# A minibinder against an Agaricales thioesterase domain

A tryptophan, with its broad, flat ring, sits on a helix at the heart of this site. It belongs to our target, a thioesterase domain-containing protein from Agaricales, and facing it is an 83-residue minibinder. All structures and outcomes here are computed, and none has been checked by experiment.

The target: MASSTKDFDSGSGKELDISLEVSNIAGNASPDIKAFVANPLWIANSETSFAIKIAKNIVVTEVSILPKNEEPLKKEARVVCEMAVTEDMLNGGGKIHGGCSATLVDICTSYALIAYNMAVIGEATPSVSQAINMVYHSPADLGDKLKIVNTTMSVGARAMSARCEIWNASQHRLVASGTHITMQPSLPKSKL

The starting binder: MRPRRSEPATLEEFELIKRLAEQALFFRGSSRADAERSVAEGIDRSEREAGIRFSELSPRQTMRVMLYLLRGGDPSKYKVPRD

Predicted starting complex, target first:
Amino acid sequence: MASSTKDFDSGSGKELDISLEVSNIAGNASPDIKAFVANPLWIANSETSFAIKIAKNIVVTEVSILPKNEEPLKKEARVVCEMAVTEDMLNGGGKIHGGCSATLVDICTSYALIAYNMAVIGEATPSVSQAINMVYHSPADLGDKLKIVNTTMSVGARAMSARCEIWNASQHRLVASGTHITMQPSLPKSKL
Amino acid sequence: MRPRRSEPATLEEFELIKRLAEQALFFRGSSRADAERSVAEGIDRSEREAGIRFSELSPRQTMRVMLYLLRGGDPSKYKVPRD
């Protein structure tokens, strides 16, 4: 435990120095949206939040706001993330832990939902998870590069949903897929 | 590998970081007005109590100060890294 001396204030920000270099993020989302979802510390608010070390290792590579193919007047958000499988993500068999994959779905689909809300609603508000549904397709090994593709599906009055696919870009296989169902906070009650 | 930016933030970059901090407070449940006020007060306290001149800070330094303030940090105790 004492081996880590990485103070985020030291200015050494290696793999986590993704502050404002939004020009490297693909997609048509505004700089505000790209910058907000690219650094988990805006969202998580502390170095001690659940899974913050995993979130800091996720690199957002695309944020897009796209018309839906089936209903072009409606929008979807697409957020693509990348990371390598690290030792702390493994199960006892040396493969990515299924719980870790579920955590990635939780985190990364939330980035897509936040991007959608900022672009379409005008502001990102908190949401509460109702369900995360996972399918595990194939393993990933230590050092494999993951490509995590997130797309919002439905954003209605009460519920929002997003889909995630976790790809092993090193081995060209689908590792896991999932959906995340969330509820938007109620409108201010003073008007209802 | 991208070199670290050490040039002062442009006005546009500063305003972006300010909006990100406001958005973070809003996302955490503050009203829009309270978020704007809190960020403005944090900036003002940083200048008065710590002598921080935001016009001299790089975008990365500016973001580090904002994240520190968002976590309830005391500006008088923050030492901005010079890079």
């Amino acid at each position: 435990m004492a081996s880590s001396t990485k103070d985020f204030d030291s200015g050494s920000g290696k793999e986590l120095d993704i502050s404002l270099e939004v020009s490297n993020i693909a997609g048509n989302a505004s700089p505000d949206i790209k910058a907000f979802v690219a650094n988990p510390l805006w969202i998580a608010n502390s170095e001690t939040s659940f899974a913050i070390k995993i979130a800091k290792n996720i690199v957002v590579t695309e944020v897009s706001i796209l018309p839906k193919n089936e209903e072009p007047l409606k929008k979807e958000a697409r957020v693509v993330c990348e990371m390598a499988v690290t030792e702390d993500m493994l199960n006892g068999g040396g493969k990515i832990h299924g719980g870790c994959s579920a955590t990635l779905v939780d985190i990364c689909t939330s980035y897509a939902l936040i991007a959608y809300n900022m672009a379409v609603i005008g502001e990102a508000t908190p949401s509460v998870s109702q369900a995360i549904n996972m399918v595990y397709h194939s393993p990933a090994d230590l050092g494999d590069k993951l490509k995590i593709v997130n797309t919002t599906m439905s954003v209605g009055a009460r519920a929002m949903s997003a889909r995630c696919e976790i790809w092993n870009a090193s081995q060209h296989r689908l590792v896991a897929s999932g959906t995340h169902i969330t509820m938007q906070p109620s409108l201010p009650k003073s008007k209802l | 590998m991208r070199p670290r930016r050490s040039e002062p933030a442009t006005l546009e970059e500063f305003e972006l970081i300010k909006r990100l901090a406001e958005q973070a407070l809003f996302f955490r449940g503050s009203s829009r007005a309270d978020a704007e006020r809190s960020v403005a007060e944090g900036i003002d306290r940083s200048e008065r109590e710590a002598g921080i001149r935001f016009s001299e800070l790089s975008p990365r330094q500016t973001m580090r100060v904002m994240l520190y303030l968002l976590r309830g940090g005391d500006p008088s105790k923050y030492k901005v890294p010079r890079d």

The binder's helices 1 and 3 both rest on that tryptophan, the target's W42. Each round edits the baseline, the best design so far, and is judged against it.

## A hydrophobic patch and the start of helix 3

Does F27E weaken or strengthen predicted binding? It weakens it greatly. The binder's F27, on helix 1, lies against the target's I43, I114, A124, T125 and P126. With glutamate there, no reliable bound arrangement emerges, probably because this largely greasy patch cannot compensate a buried charge. We keep F27.

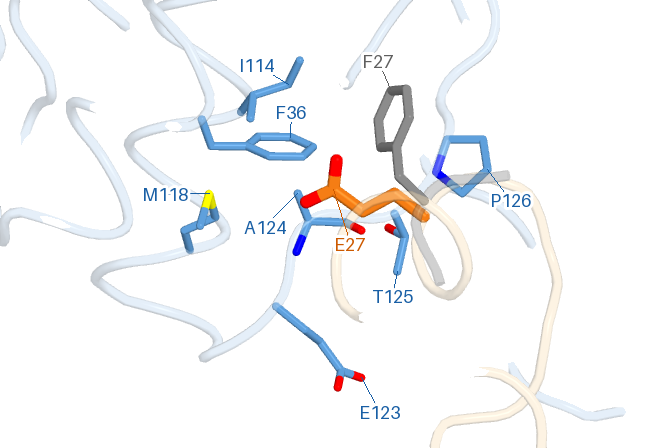
F27E laid onto the earlier pose near the target's I114, A124, T125 and P126, with the old side chain gray, the new one orange and target residues blue. Here and below, any dashes link polar atoms that lie close in one sampled model; the text counts only contacts that most of the models share.

Is P59K a favourable change? The prediction is neutral, so the baseline stays. P59, on the binder's helix 3, has no lasting contact, whereas lysine reaches the target's L20 and forms a salt bridge with its E21. Small losses on the target's P126 and W42 may offset that, and exposed salt bridges often contribute little.

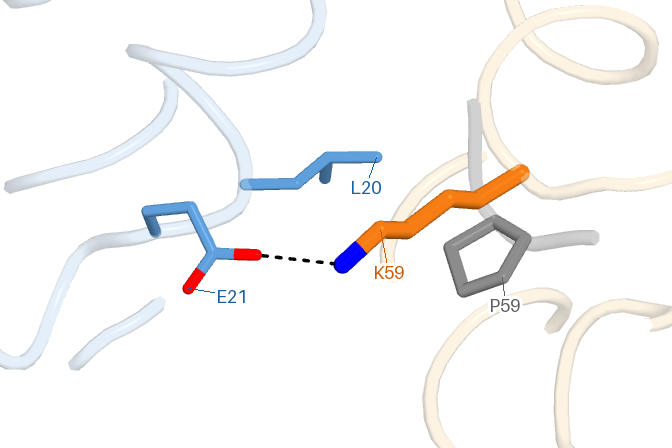
P59K with the target's L20 and E21.

## Between the target's D32 and E47

Is modelled binding worse or better with R28S/R71L? Worse, and we keep neither edit. The binder's R28, on helix 1, hydrogen-bonds to the backbone of the target's L41 and W42, while serine only grazes N45. On helix 3, leucine sits against the target's L41, N45, S46 and E47, more closely than R71 does. The binder shifts, and with two edits together we cannot assign the blame.

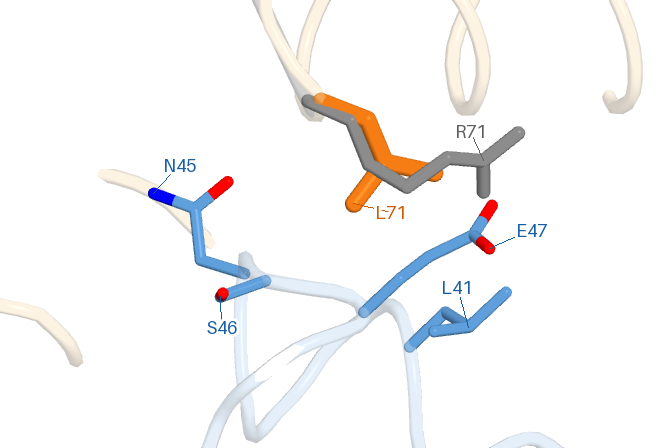
R71L with the target's L41, N45, S46 and E47, the old binder laid onto the new pose.

How does L16T/I17V compare with the baseline? It is predicted to roughly match it, so we pass it over. On the binder's helix 1, L16 leans on the target's D32 and I17 brushes W42. Both smaller replacements meet the target's L20 instead, apparently an even trade.

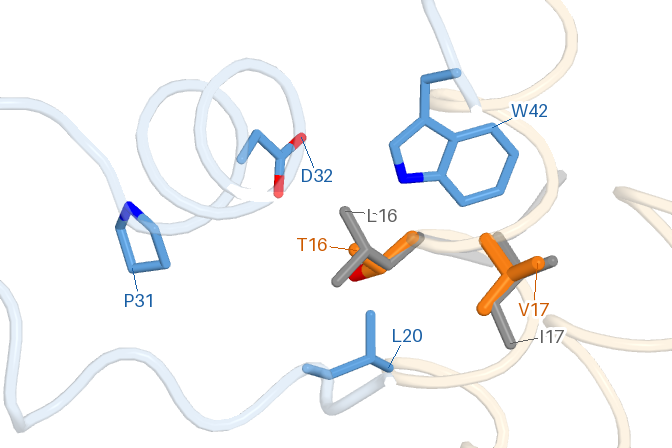
L16T/I17V with the target's L20, D32 and W42.

Is R28Q on its own a gain or a loss? A predicted gain, and it becomes the baseline. Glutamine gives up the hydrogen bonds to the target's L41 and W42 and makes no lasting contact itself. But the binder resettles: its R60 meets the target's E15, and its R71 lies on S46 and hydrogen-bonds to the backbone of L41, A44 and N45. Perhaps removing one arginine lets another serve this stretch better.

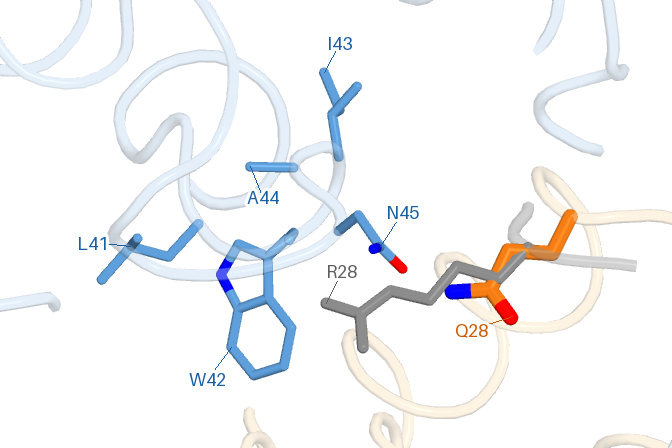
R28Q with the target's residues L41 through N45.

## Helix 1 and the loop beyond

Does Q23R/R71L weaken or strengthen the modelled interface? It weakens it sharply, and we drop both edits. Arginine at 23 retains the packing of the binder's Q23 on the target's F36 and M118, but loses its hydrogen bond to the A124 backbone. Leucine at 71 loses its predecessor's backbone bonds and hardly reaches the target's N45 and S46. Either loss could matter.

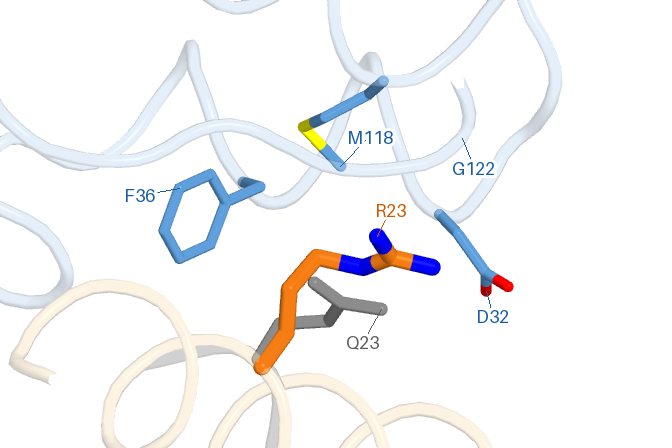
Q23R with the target's F36, M118 and G122, the old binder laid onto the new pose.

Would you call A24I favourable? The prediction is strongly unfavourable, so alanine stays. The binder's A24 fits against the target's W42, and with isoleucine the model finds no convincing way to dock. Both side chains are hydrophobic, so the likely trouble is size: a branched group needs room that the ring does not leave.

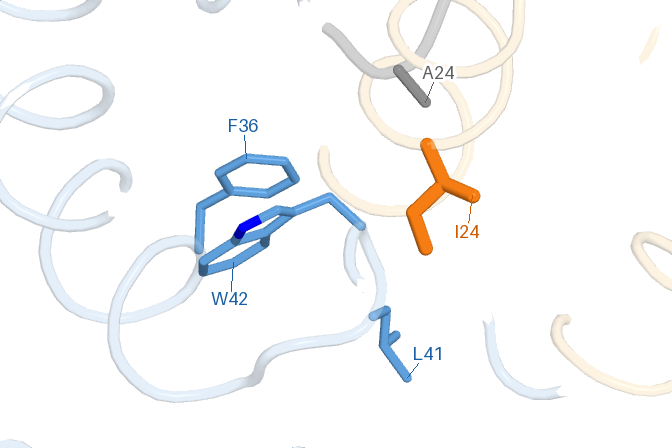
A24I with the target's F36, L41 and W42.

Is binding expected to be worse or better with G29I? Far worse, and glycine stays. In the loop after helix 1, the binder's G29 skims the target's P126 and K189, and isoleucine just as lightly skims K189 and S190. That explains little. The binder moves, however, and its R19 loses a salt bridge to the target's D32, so the loop may need a backbone shape that glycine adopts easily.

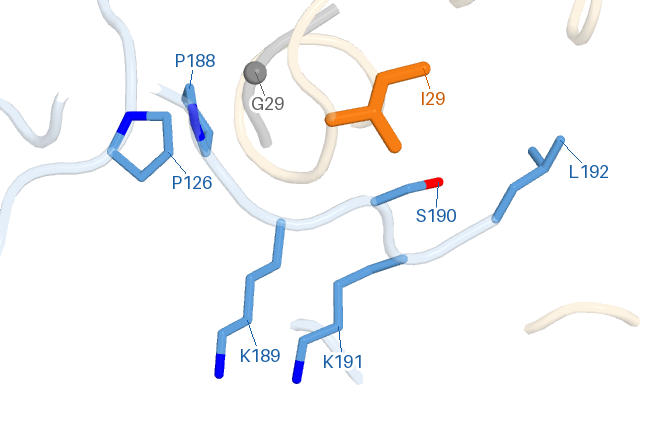
G29I with the target's P126, K189 and S190.

## The target's loop at A44 to S46

How does R71Q measure up? It is predicted to underperform the baseline and is set aside. Glutamine still touches the target's N45 and S46, but the arginine's hydrogen bonds to the backbone of L41, A44 and N45 vanish. The binder shifts, gaining contacts around the target's F8 and losing those with E15 and D32. Polarity alone seems insufficient without arginine's reach and multiple donors.

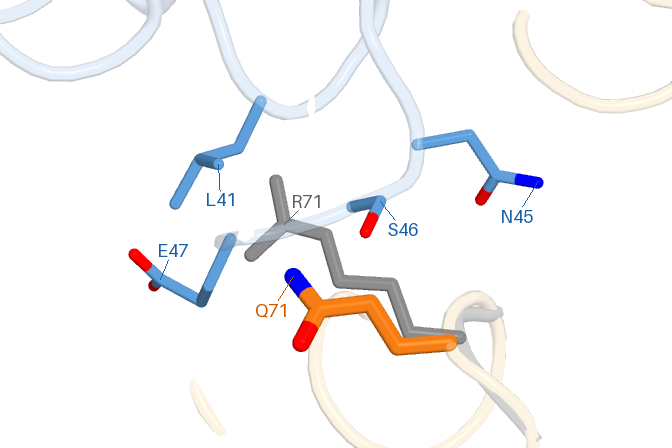
R71Q with the target's L41, N45 and S46, the old binder laid onto the new pose.

And is R71L by itself a gain or a loss? A large predicted loss, so R71 remains. Leucine also rests on the target's N45 and S46, but its side chain cannot donate hydrogen bonds, plausibly leaving the backbone carbonyls unsatisfied. This edit alone could account for the poor showing of Q23R/R71L, which leaves the effect of Q23R unresolved.

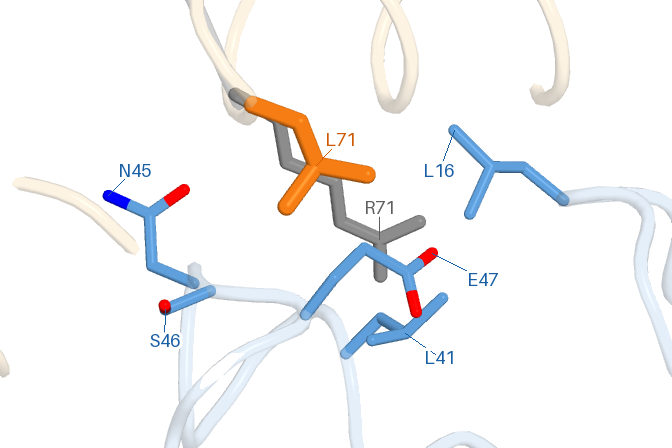
R71L with the target's L41, N45 and S46, the old binder laid onto the new pose.

## Beside the target's loop at G122 to P126

Does F27L weaken or strengthen computed binding? It strengthens it, and we carry it forward. Leucine keeps the phenylalanine's contacts with the target's I43, I114 and A124, and trades T125 for F36. As the binder adjusts, its Q23 adds a hydrogen bond to the target's G122 backbone and its I17 settles on W42, though the D32 salt bridge goes. Recall the glutamate: this patch seems to want a hydrophobic group, and the smaller leucine may seat better than a ring.

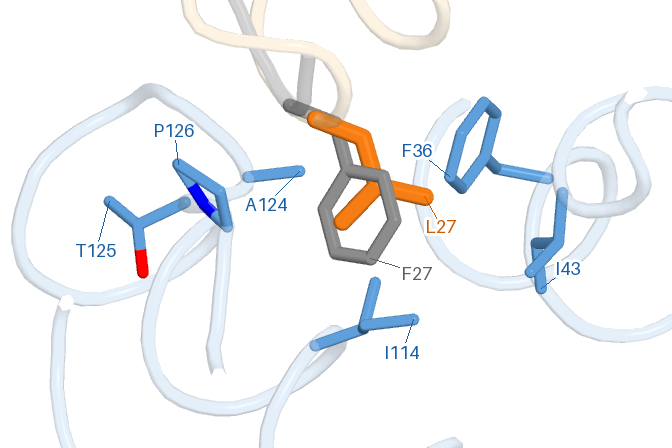
F27L with the target's F36, I43, I114, A124 and T125.

Is Q23L a favourable change? No, it is predicted to be very unfavourable, and we keep glutamine. Leucine still lies against the target's F36 and M118, but cannot bond to the backbone of G122 and A124. The binder slips, and its L27 leaves the target's I114. Glutamine apparently does two jobs, packing with its carbon chain and holding the loop with its amide.

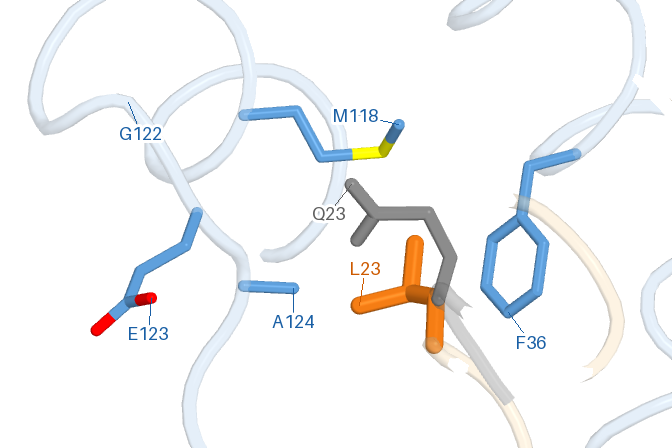
Q23L with the target's F36, M118, G122 and A124.

Is predicted binding worse or better with F26M/P81K? Better, and both edits join the baseline. Methionine on helix 1 lies on the target's E123, as phenylalanine did, while position 81, in the binder's tail, has no lasting contact either way. With a shift in pose, the binder's R19 regains the D32 salt bridge, its R32 bonds to the G122 backbone and its M63 reaches N39. Methionine's flexibility may help, but we cannot credit either edit separately.

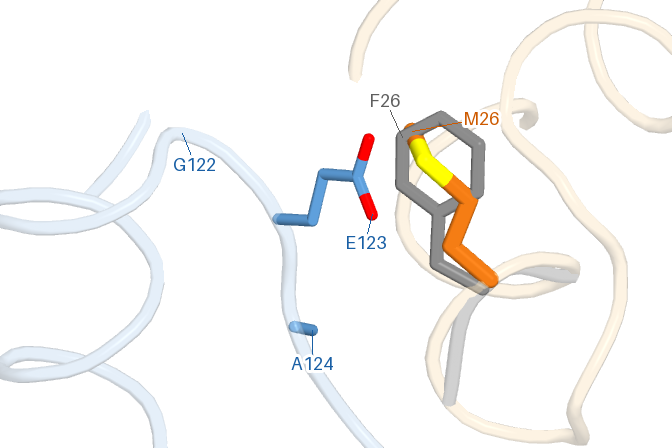
F26M with the target's G122, E123 and A124.

## Around the target's W42 and I18

How does L20F/R71L fare against the baseline? It is predicted to fall far short, and neither edit is kept. The binder's L20, on helix 1, contacts the target's D32, A35, F36 and W42; phenylalanine leaves D32 and adds I18 and N39. Position 71 again loses its backbone bonds, now touching only W42, and the binder's M63 comes off that ring. Since R71L alone fared badly earlier, we cannot judge L20F.

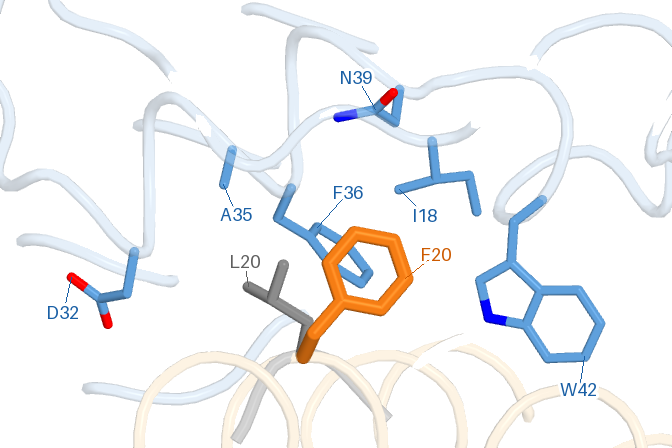
L20F with the target's I18, A35, F36, N39 and W42.

Is P59M a gain or a loss? By prediction it is a wash, and proline stays. The binder's P59 grazes the target's I18, whereas methionine reaches the target's L20, and the binder's M63 loses N39. As with lysine, an extra contact from this position seems to buy little.

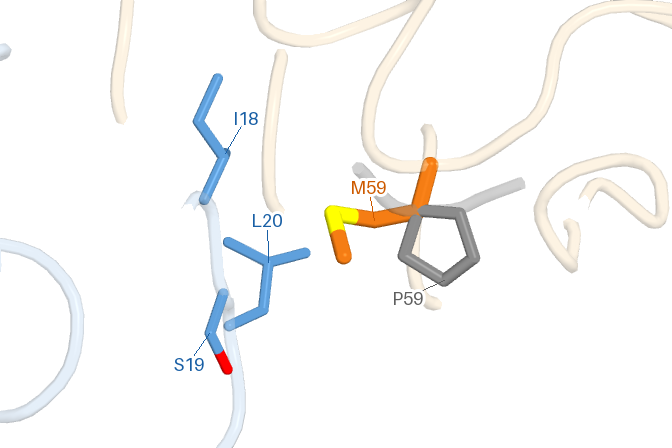
P59M with the target's I18, S19 and L20.

## What the target asks of a binder

The best design carries F26M/F27L/R28Q/P81K. Its interface is modelled with confidence, and its predicted binding is far better than at the start.

Its sequence: MRPRRSEPATLEEFELIKRLAEQALMLQGSSRADAERSVAEGIDRSEREAGIRFSELSPRQTMRVMLYLLRGGDPSKYKVKRD

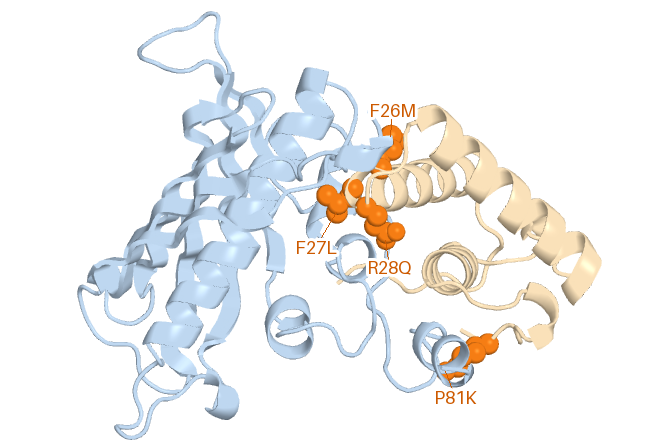
The whole final complex, target pale blue and binder pale orange, with side chains that differ from the start as orange spheres.

The predictions favor a hydrophobic cover for the target's W42, supplied by the binder's I17, L20, A24, M63, M66, L67 and L70, with position 24 kept small. At 27 they favor leucine against the target's F36, I43 and I114. They also favor side chains that hydrogen-bond to the target's backbone: Q23 for G122 and A124, and R71 for L41, A44 and N45, with glutamine preferred over a second arginine at 28. Around this core, the binder's R19, R32 and R60 pair with the target's D32, E123 and E15, though these bridges are not tested individually.

The predictions argue against an acidic group at 27, bulk at 24 or 29, and swapping either Q23 or R71 for a side chain that only packs. Added contacts from position 59 bring no clear predicted benefit.